# Tuning a minibinder against YwnH

Our starting design is a 68-residue helical minibinder aimed at YwnH, a putative phosphinothricin acetyltransferase from Bacillaceae.

Target sequence, possibly a single domain: MVDMVMASVQVREMHRSDWERVRDIYKMGIEGGIATFETKAPDWEEWNKSKLTYGRLVAEIKGNVAGWVAITPYSSRQVYKGVVELGIYVDLDFQGNGIGSALIESILKICQKEGVWTIQAGVFPENIASLALHQKFGFNVVGRREKIAQLHGEWKDVLLLEKKI

Starting binder: REEILKKIKKMSAEELLQFFKDLLEEGKPKYAQEYAILAVRQGKFSVKDYQKLFKIFAKFFDRYADYF

Co-folded model of the target and the binder:
Amino acid sequence: MVDMVMASVQVREMHRSDWERVRDIYKMGIEGGIATFETKAPDWEEWNKSKLTYGRLVAEIKGNVAGWVAITPYSSRQVYKGVVELGIYVDLDFQGNGIGSALIESILKICQKEGVWTIQAGVFPENIASLALHQKFGFNVVGRREKIAQLHGEWKDVLLLEKKI
Amino acid sequence: REEILKKIKKMSAEELLQFFKDLLEEGKPKYAQEYAILAVRQGKFSVKDYQKLFKIFAKFFDRYADYF
């Protein structure tokens, strides 16, 4: 067995200058076809408007941004202020370096500090790696949304994952 | 493979969960993942079955991170 020498993964706040790299990673997820209903990567204005201003993190390995995480509000209603939805993407060329784990560990700490009490994620059942990652960090499958929407003309199930913090 | 897909179609959710666990224990994480994708597309898994499936894969996640 080869000794695993984990390159130092550094998680930090995303800056505007990271956008082009964040968008490229997002595009890889879109092109993979098992991560999102999006068929086209958004521009900065669309992405920036949709994401909460806190909890925008990037993971660096040897100075390269290799993954990102961001959160959106569940609802504008005040009673749901502590409920957010997680989006996480890792560059396919950097998989196997603990990037997803580092990102989730960091976003959980920030969400707790910010008063979040429930984190949700919608994941295609085919995305086994993402589901295993979320389960590792204590997310549970709370539901299956059967054939909720189409991707390229094909009806897709979505598993609803949830973690209380 | 056609033969593996036929086998998967005939298996219960419980049989599939054991099948994937066996593959992971045998050091075959890529096959386990590929066959799990085929199996989830059959629509056989309840919410509880999905929870079990992902607990099985999560136990092996760090061991096989390079393959997932």

The binder's third helix rests against target residues P125, E126 and I128, with a salt bridge from binder R41 to E126. Its fourth helix spans the target's strands around V141 and L159 and the helix running from I128 to K136.

Every structure and binding outcome here is a computational prediction, and none has been measured. Each candidate is built from and compared with the best design so far, called the reference. Mutations are always in the binder.

## Y to S at position 50, D to T at position 66

What do smaller polar residues do in the fourth helix? The modelled interface deteriorates, and the candidate has no reliable placement. Y50 lies against the target's P125, V141 and L159, while D66 only grazes target G96. Losing the ring is the likelier cause, though the mutations are not tested separately.

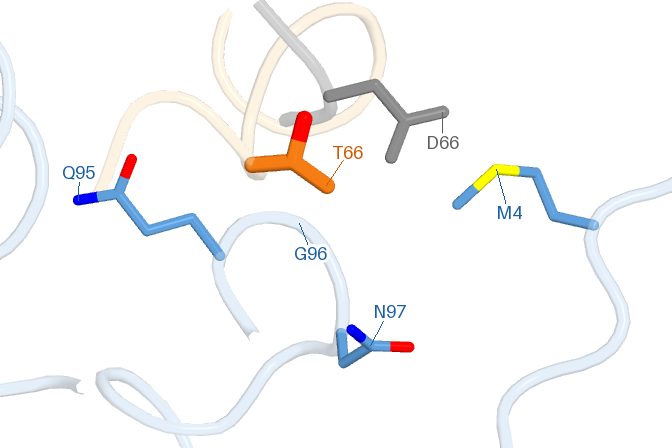
D to T at position 66, overlaid on the reference pose near target Q95 and G96, with the old side chain gray, the new one orange and target residues blue. The close-ups each come from a single predicted structure, whose polar contacts are dashed; only those that persist from model to model count as bonds in the text.

## R to Y at position 41

Can tyrosine replace arginine in the third helix? The modelled interface gets worse, leaving the binding position uncertain. R41 both leans on the target's E126 and forms a salt bridge with it. Tyrosine lacks the positive charge, which probably explains the loss.

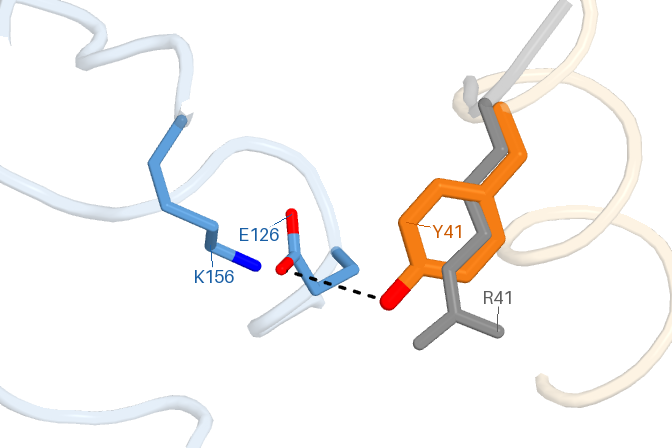
R to Y at position 41, with target E126 and K156.

## F to I at position 45

How does isoleucine fare in the loop between the third and fourth helices? The modelled interface deteriorates sharply, with no dependable pose. F45 only brushes the target's R144, too little to explain this. The ring may instead support the binder's own shape.

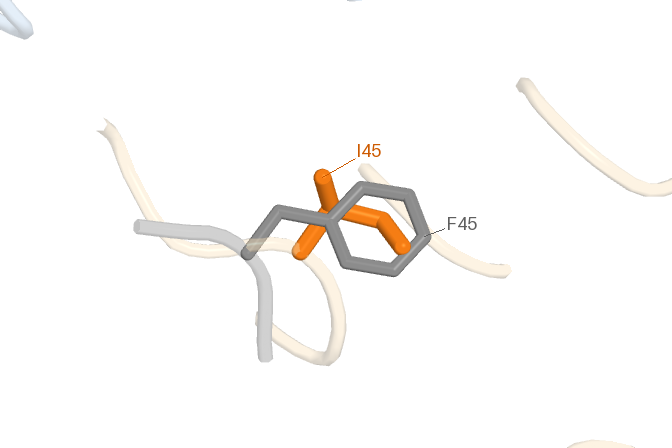
F to I at position 45, overlaid on the reference pose, with no target residue near enough to draw.

## F to A at position 57

What follows from trimming this fourth-helix ring to a methyl group? The modelled interface deteriorates, and the binder cannot be placed with confidence. F57 covers the target's hydrophobic I128, which alanine is probably too short to reach.

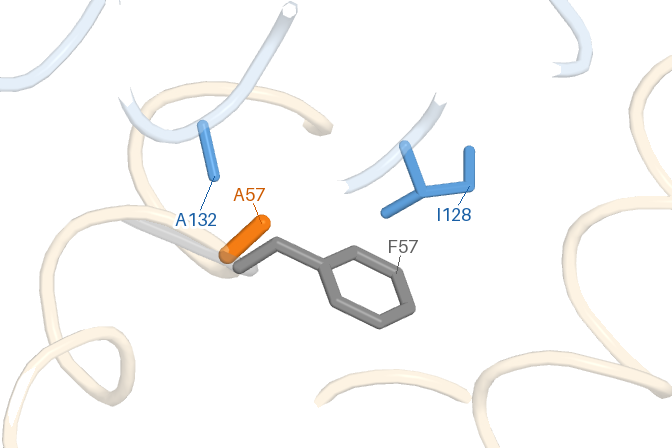
F to A at position 57, with target I128 and A132.

## F to L at position 45, F to R at position 57

How do leucine and arginine work together? The modelled interface is far worse, and no convincing pose emerges. The loop loses the ring that skims target R144, and a charge replaces the hydrophobic partner of target I128. Either could be responsible.

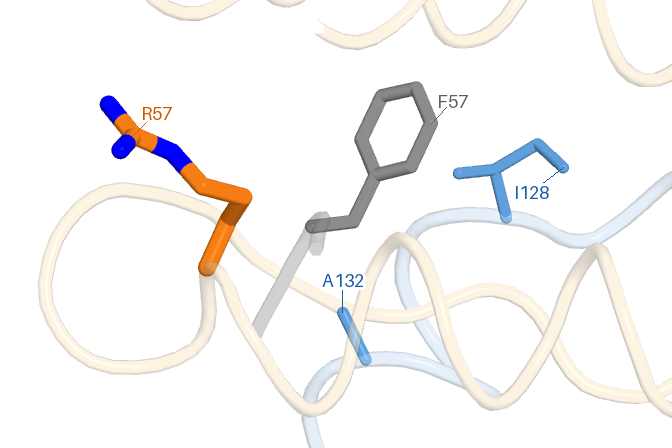
F to R at position 57, overlaid on the reference pose, with target I128 and A132.

## I to V at position 37, D to E at position 66

What about shortening one side chain and lengthening another? The modelled interface improves, and this candidate becomes the reference. V37 meets the target's E126 as isoleucine did, and E66 grazes target G96 as aspartate did. These contacts don't explain the gain, and neither mutation can claim it alone.

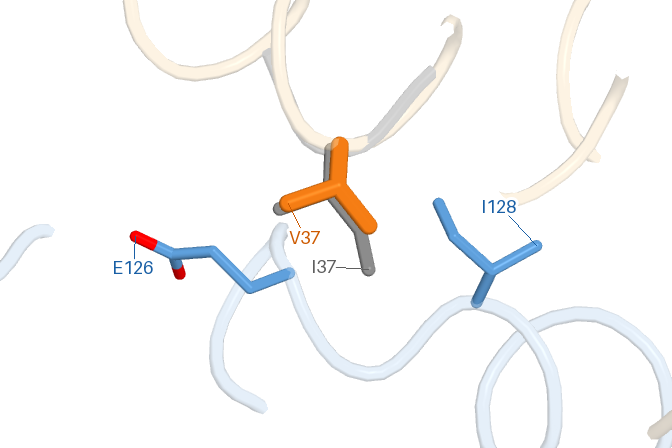
I to V at position 37, with target E126 and I128.

## F to Q at position 54, F to E at position 57

Can polar residues stand in for these fourth-helix rings? The modelled interface deteriorates badly, with no trustworthy placement. F54 touches the target's L131, Q135, V141 and L159, and F57 covers target I128. Burying polar groups on this mostly hydrophobic surface is probably costly, but the blame cannot be divided.

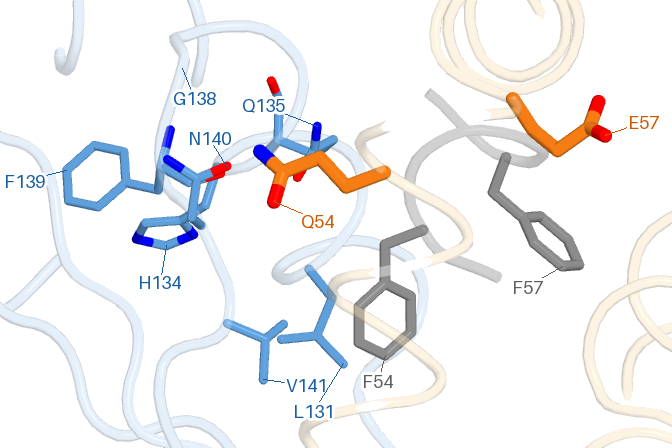
F to Q at position 54 and F to E at position 57, overlaid on the reference pose, with target residues including L131, Q135 and V141.

## A to S at position 36

What does an added hydroxyl do in the third helix? It makes the modelled interface worse. A36 sits against the target's I128, whereas serine hardly reaches it, and binder Q33 loses its hold on I128 too. This close fit seems to prefer a nonpolar partner.

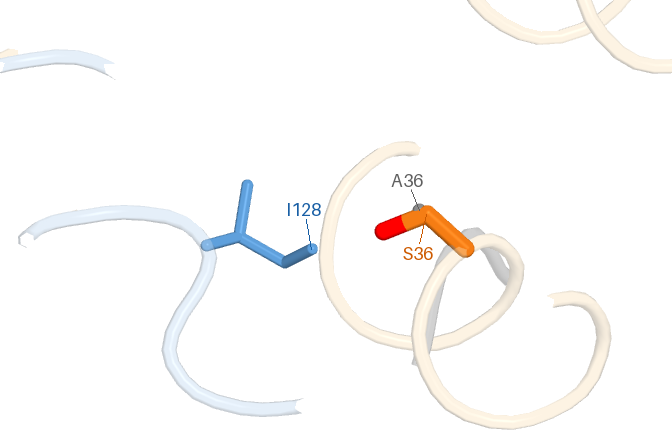
A to S at position 36, with target I128.

## Y to W at position 50, F to V at position 61

How does a larger ring pair with a smaller hydrophobic residue? The modelled interface deteriorates. W50 keeps tyrosine's contacts with target P125 and L159. V61 still meets target A132 but no longer L133, and binder Q33 slips off target I128. Reduced coverage of the target helix is a plausible cause, though tryptophan's bulk may contribute.

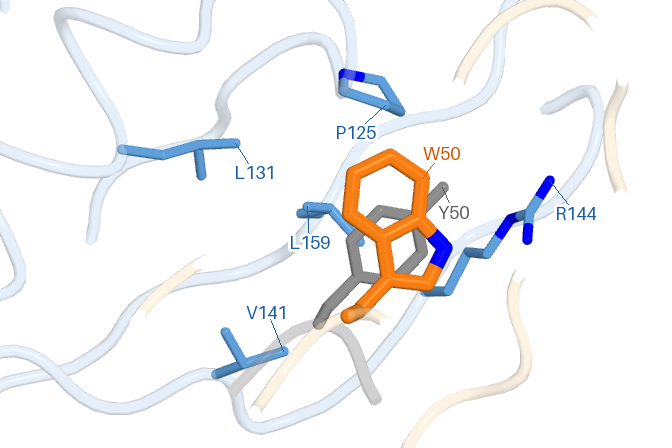
Y to W at position 50, with target residues including P125, V141 and L159.

## Q to I at position 51, F to M at position 68

What happens with nonaromatic hydrophobic residues at these sites? The result is a poorer modelled interface. Q51 touches target N140 and V141 and hydrogen-bonds to the V141 backbone; isoleucine keeps only a nonpolar contact with V141. At the binder's tail, F68 rests on target A129, while methionine merely brushes target G96. Both losses could matter.

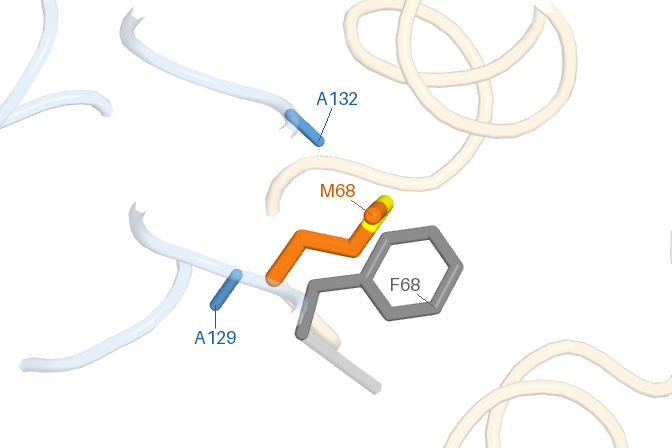
F to M at position 68, with target A129 and A132.

## V to A at position 47, A to V at position 65

What if valine and alanine trade places in the fourth helix? The modelled interface deteriorates, and the pose becomes doubtful. V47 lies on the target strand at V141 and G143, which alanine would cover less well. A65 has just a glancing contact with target G96, and valine's effect there is not isolated.

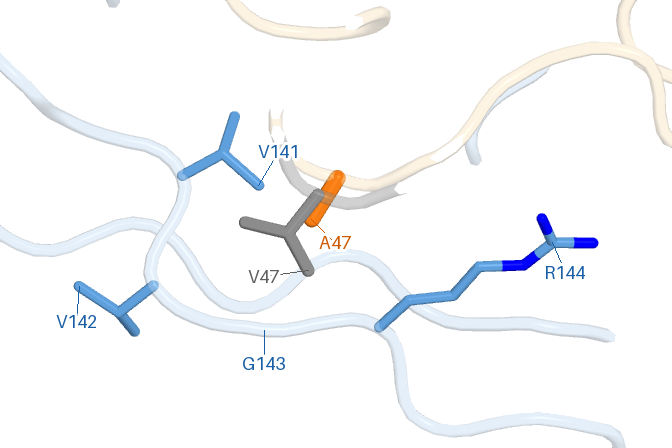
V to A at position 47, with the target strand from V141 to R144.

## F to K at position 45

Does lysine suit the loop? The modelled interface deteriorates steeply, and no reliable pose is found. In this reference, the backbone of F45 hydrogen-bonds to the target's R144. Lysine's charge might repel R144, but neutral isoleucine also fares badly, so a structural role for the ring fits better.

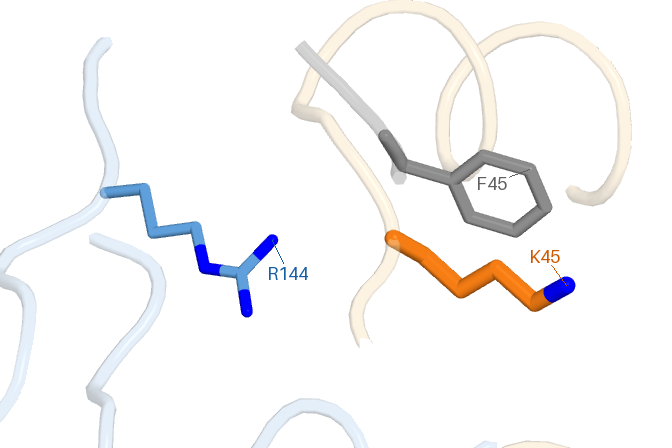
F to K at position 45, with target R144.

## Q to N at position 51

What comes of shortening this amide by one carbon? The modelled interface improves, so N51 joins the reference. Asparagine gives up the contact with target N140 but still touches target V141 and hydrogen-bonds to its backbone. A shorter, less flexible side chain may hold that bond more easily.

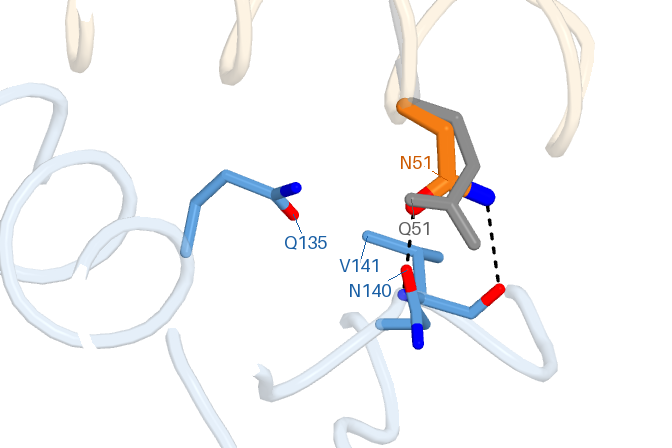
Q to N at position 51, with target Q135, N140 and V141.

## V to A at position 47, F to V at position 68

How does the binder respond to shrinking both residues? Its modelled interface deteriorates markedly, without a credible placement. The mutations reduce the side chains covering target V141 and G143 at one end of the site and target A129 at the other. Both candidates with A47 lose ground, but each carries a second mutation.

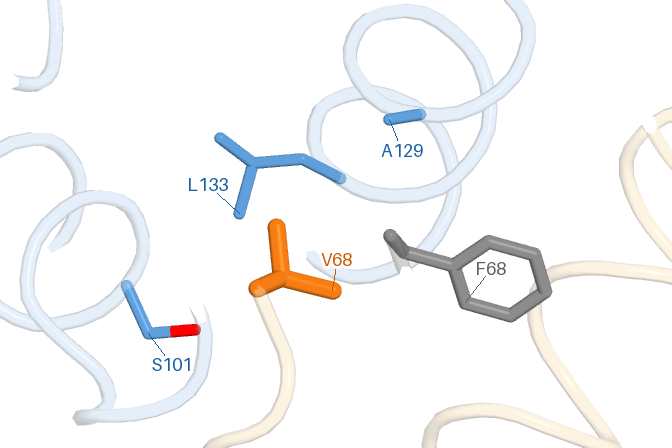
F to V at position 68, overlaid on the reference pose, with target S101, A129 and L133.

## F to A at position 54

What does alanine do in the middle of the fourth helix? The modelled interface improves greatly, making this the new reference. A54 keeps phenylalanine's contacts with target L131 and Q135 and gives up V141 and L159, which binder Y50 covers.

Fewer contacts can evidently accompany a better fit. Perhaps the ring crowds the interface, and alanine lets the helix settle. The earlier glutamine is larger than alanine and polar, and it came paired with glutamate at position 57, so its poor showing is compatible with this reading.

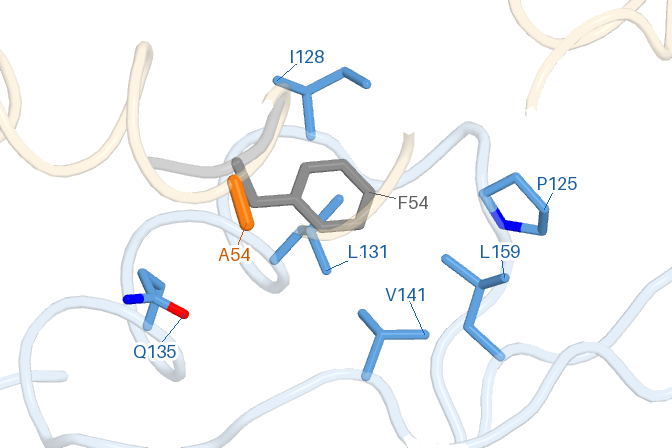
F to A at position 54, with target residues including L131, Q135, V141 and L159.

## Y to F at position 50, F to Y at position 60

Does it matter which ring carries a hydroxyl? The modelled interface stays about level, and the reference stands. F50 keeps tyrosine's contacts with target P125, V141 and L159 and adds R144. Neither residue at position 60 steadily touches the target. The ring at position 50 appears to matter more than its hydroxyl.

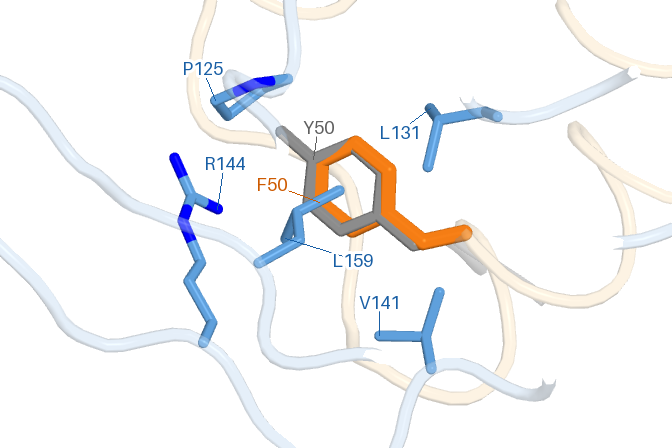
Y to F at position 50, with target residues including P125, V141, R144 and L159.

## D to N at position 22

What is the effect of removing a charge from the second helix? The modelled interface is essentially unchanged, so the reference keeps D22. Neither residue makes lasting contact with the target, which fits the neutral result.

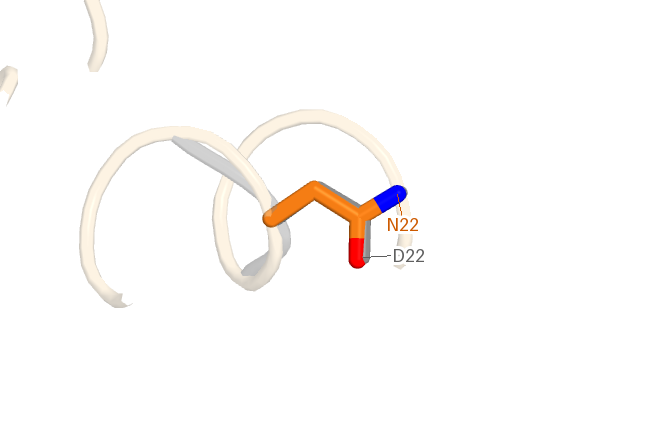
D to N at position 22, with no target residue near enough to draw.

## The design and its target

The best design carries I to V at position 37, Q to N at position 51, F to A at position 54 and D to E at position 66. Its modelled interface is far better than the starting one and is predicted with confidence.

Final binder: REEILKKIKKMSAEELLQFFKDLLEEGKPKYAQEYAVLAVRQGKFSVKDYNKLAKIFAKFFDRYAEYF

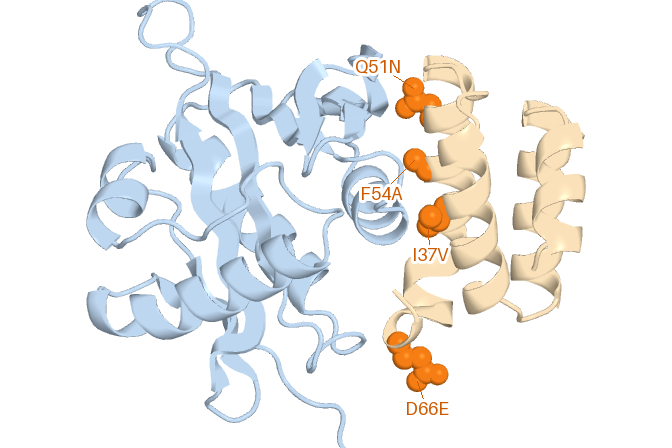
The final complex, with the target pale blue, the binder pale orange and side chains that differ from the start as orange spheres.

The predictions favor hydrophobic cover fitted to the available space. Binder A36 and F57 give the target's I128 a small nonpolar partner and an aromatic one, while position 54 does best as alanine against target L131 and Q135. With less certainty, since the evidence comes from paired mutations, they favor tyrosine or phenylalanine at position 50 over target P125, V141 and L159, along with keeping binder V47, F61 and F68.

Among polar contacts, they favor a positive charge at position 41 facing target E126 and a short amide at position 51 bonded to the backbone of target V141. The salt bridge from binder D62 to target K136 is present in the starting and final designs but goes untested.

They weigh against polar or charged substitutions at positions 36 and 57 beside target I128, a bulky ring at position 54, and replacing binder F45, whose importance exceeds its modest contact with the target.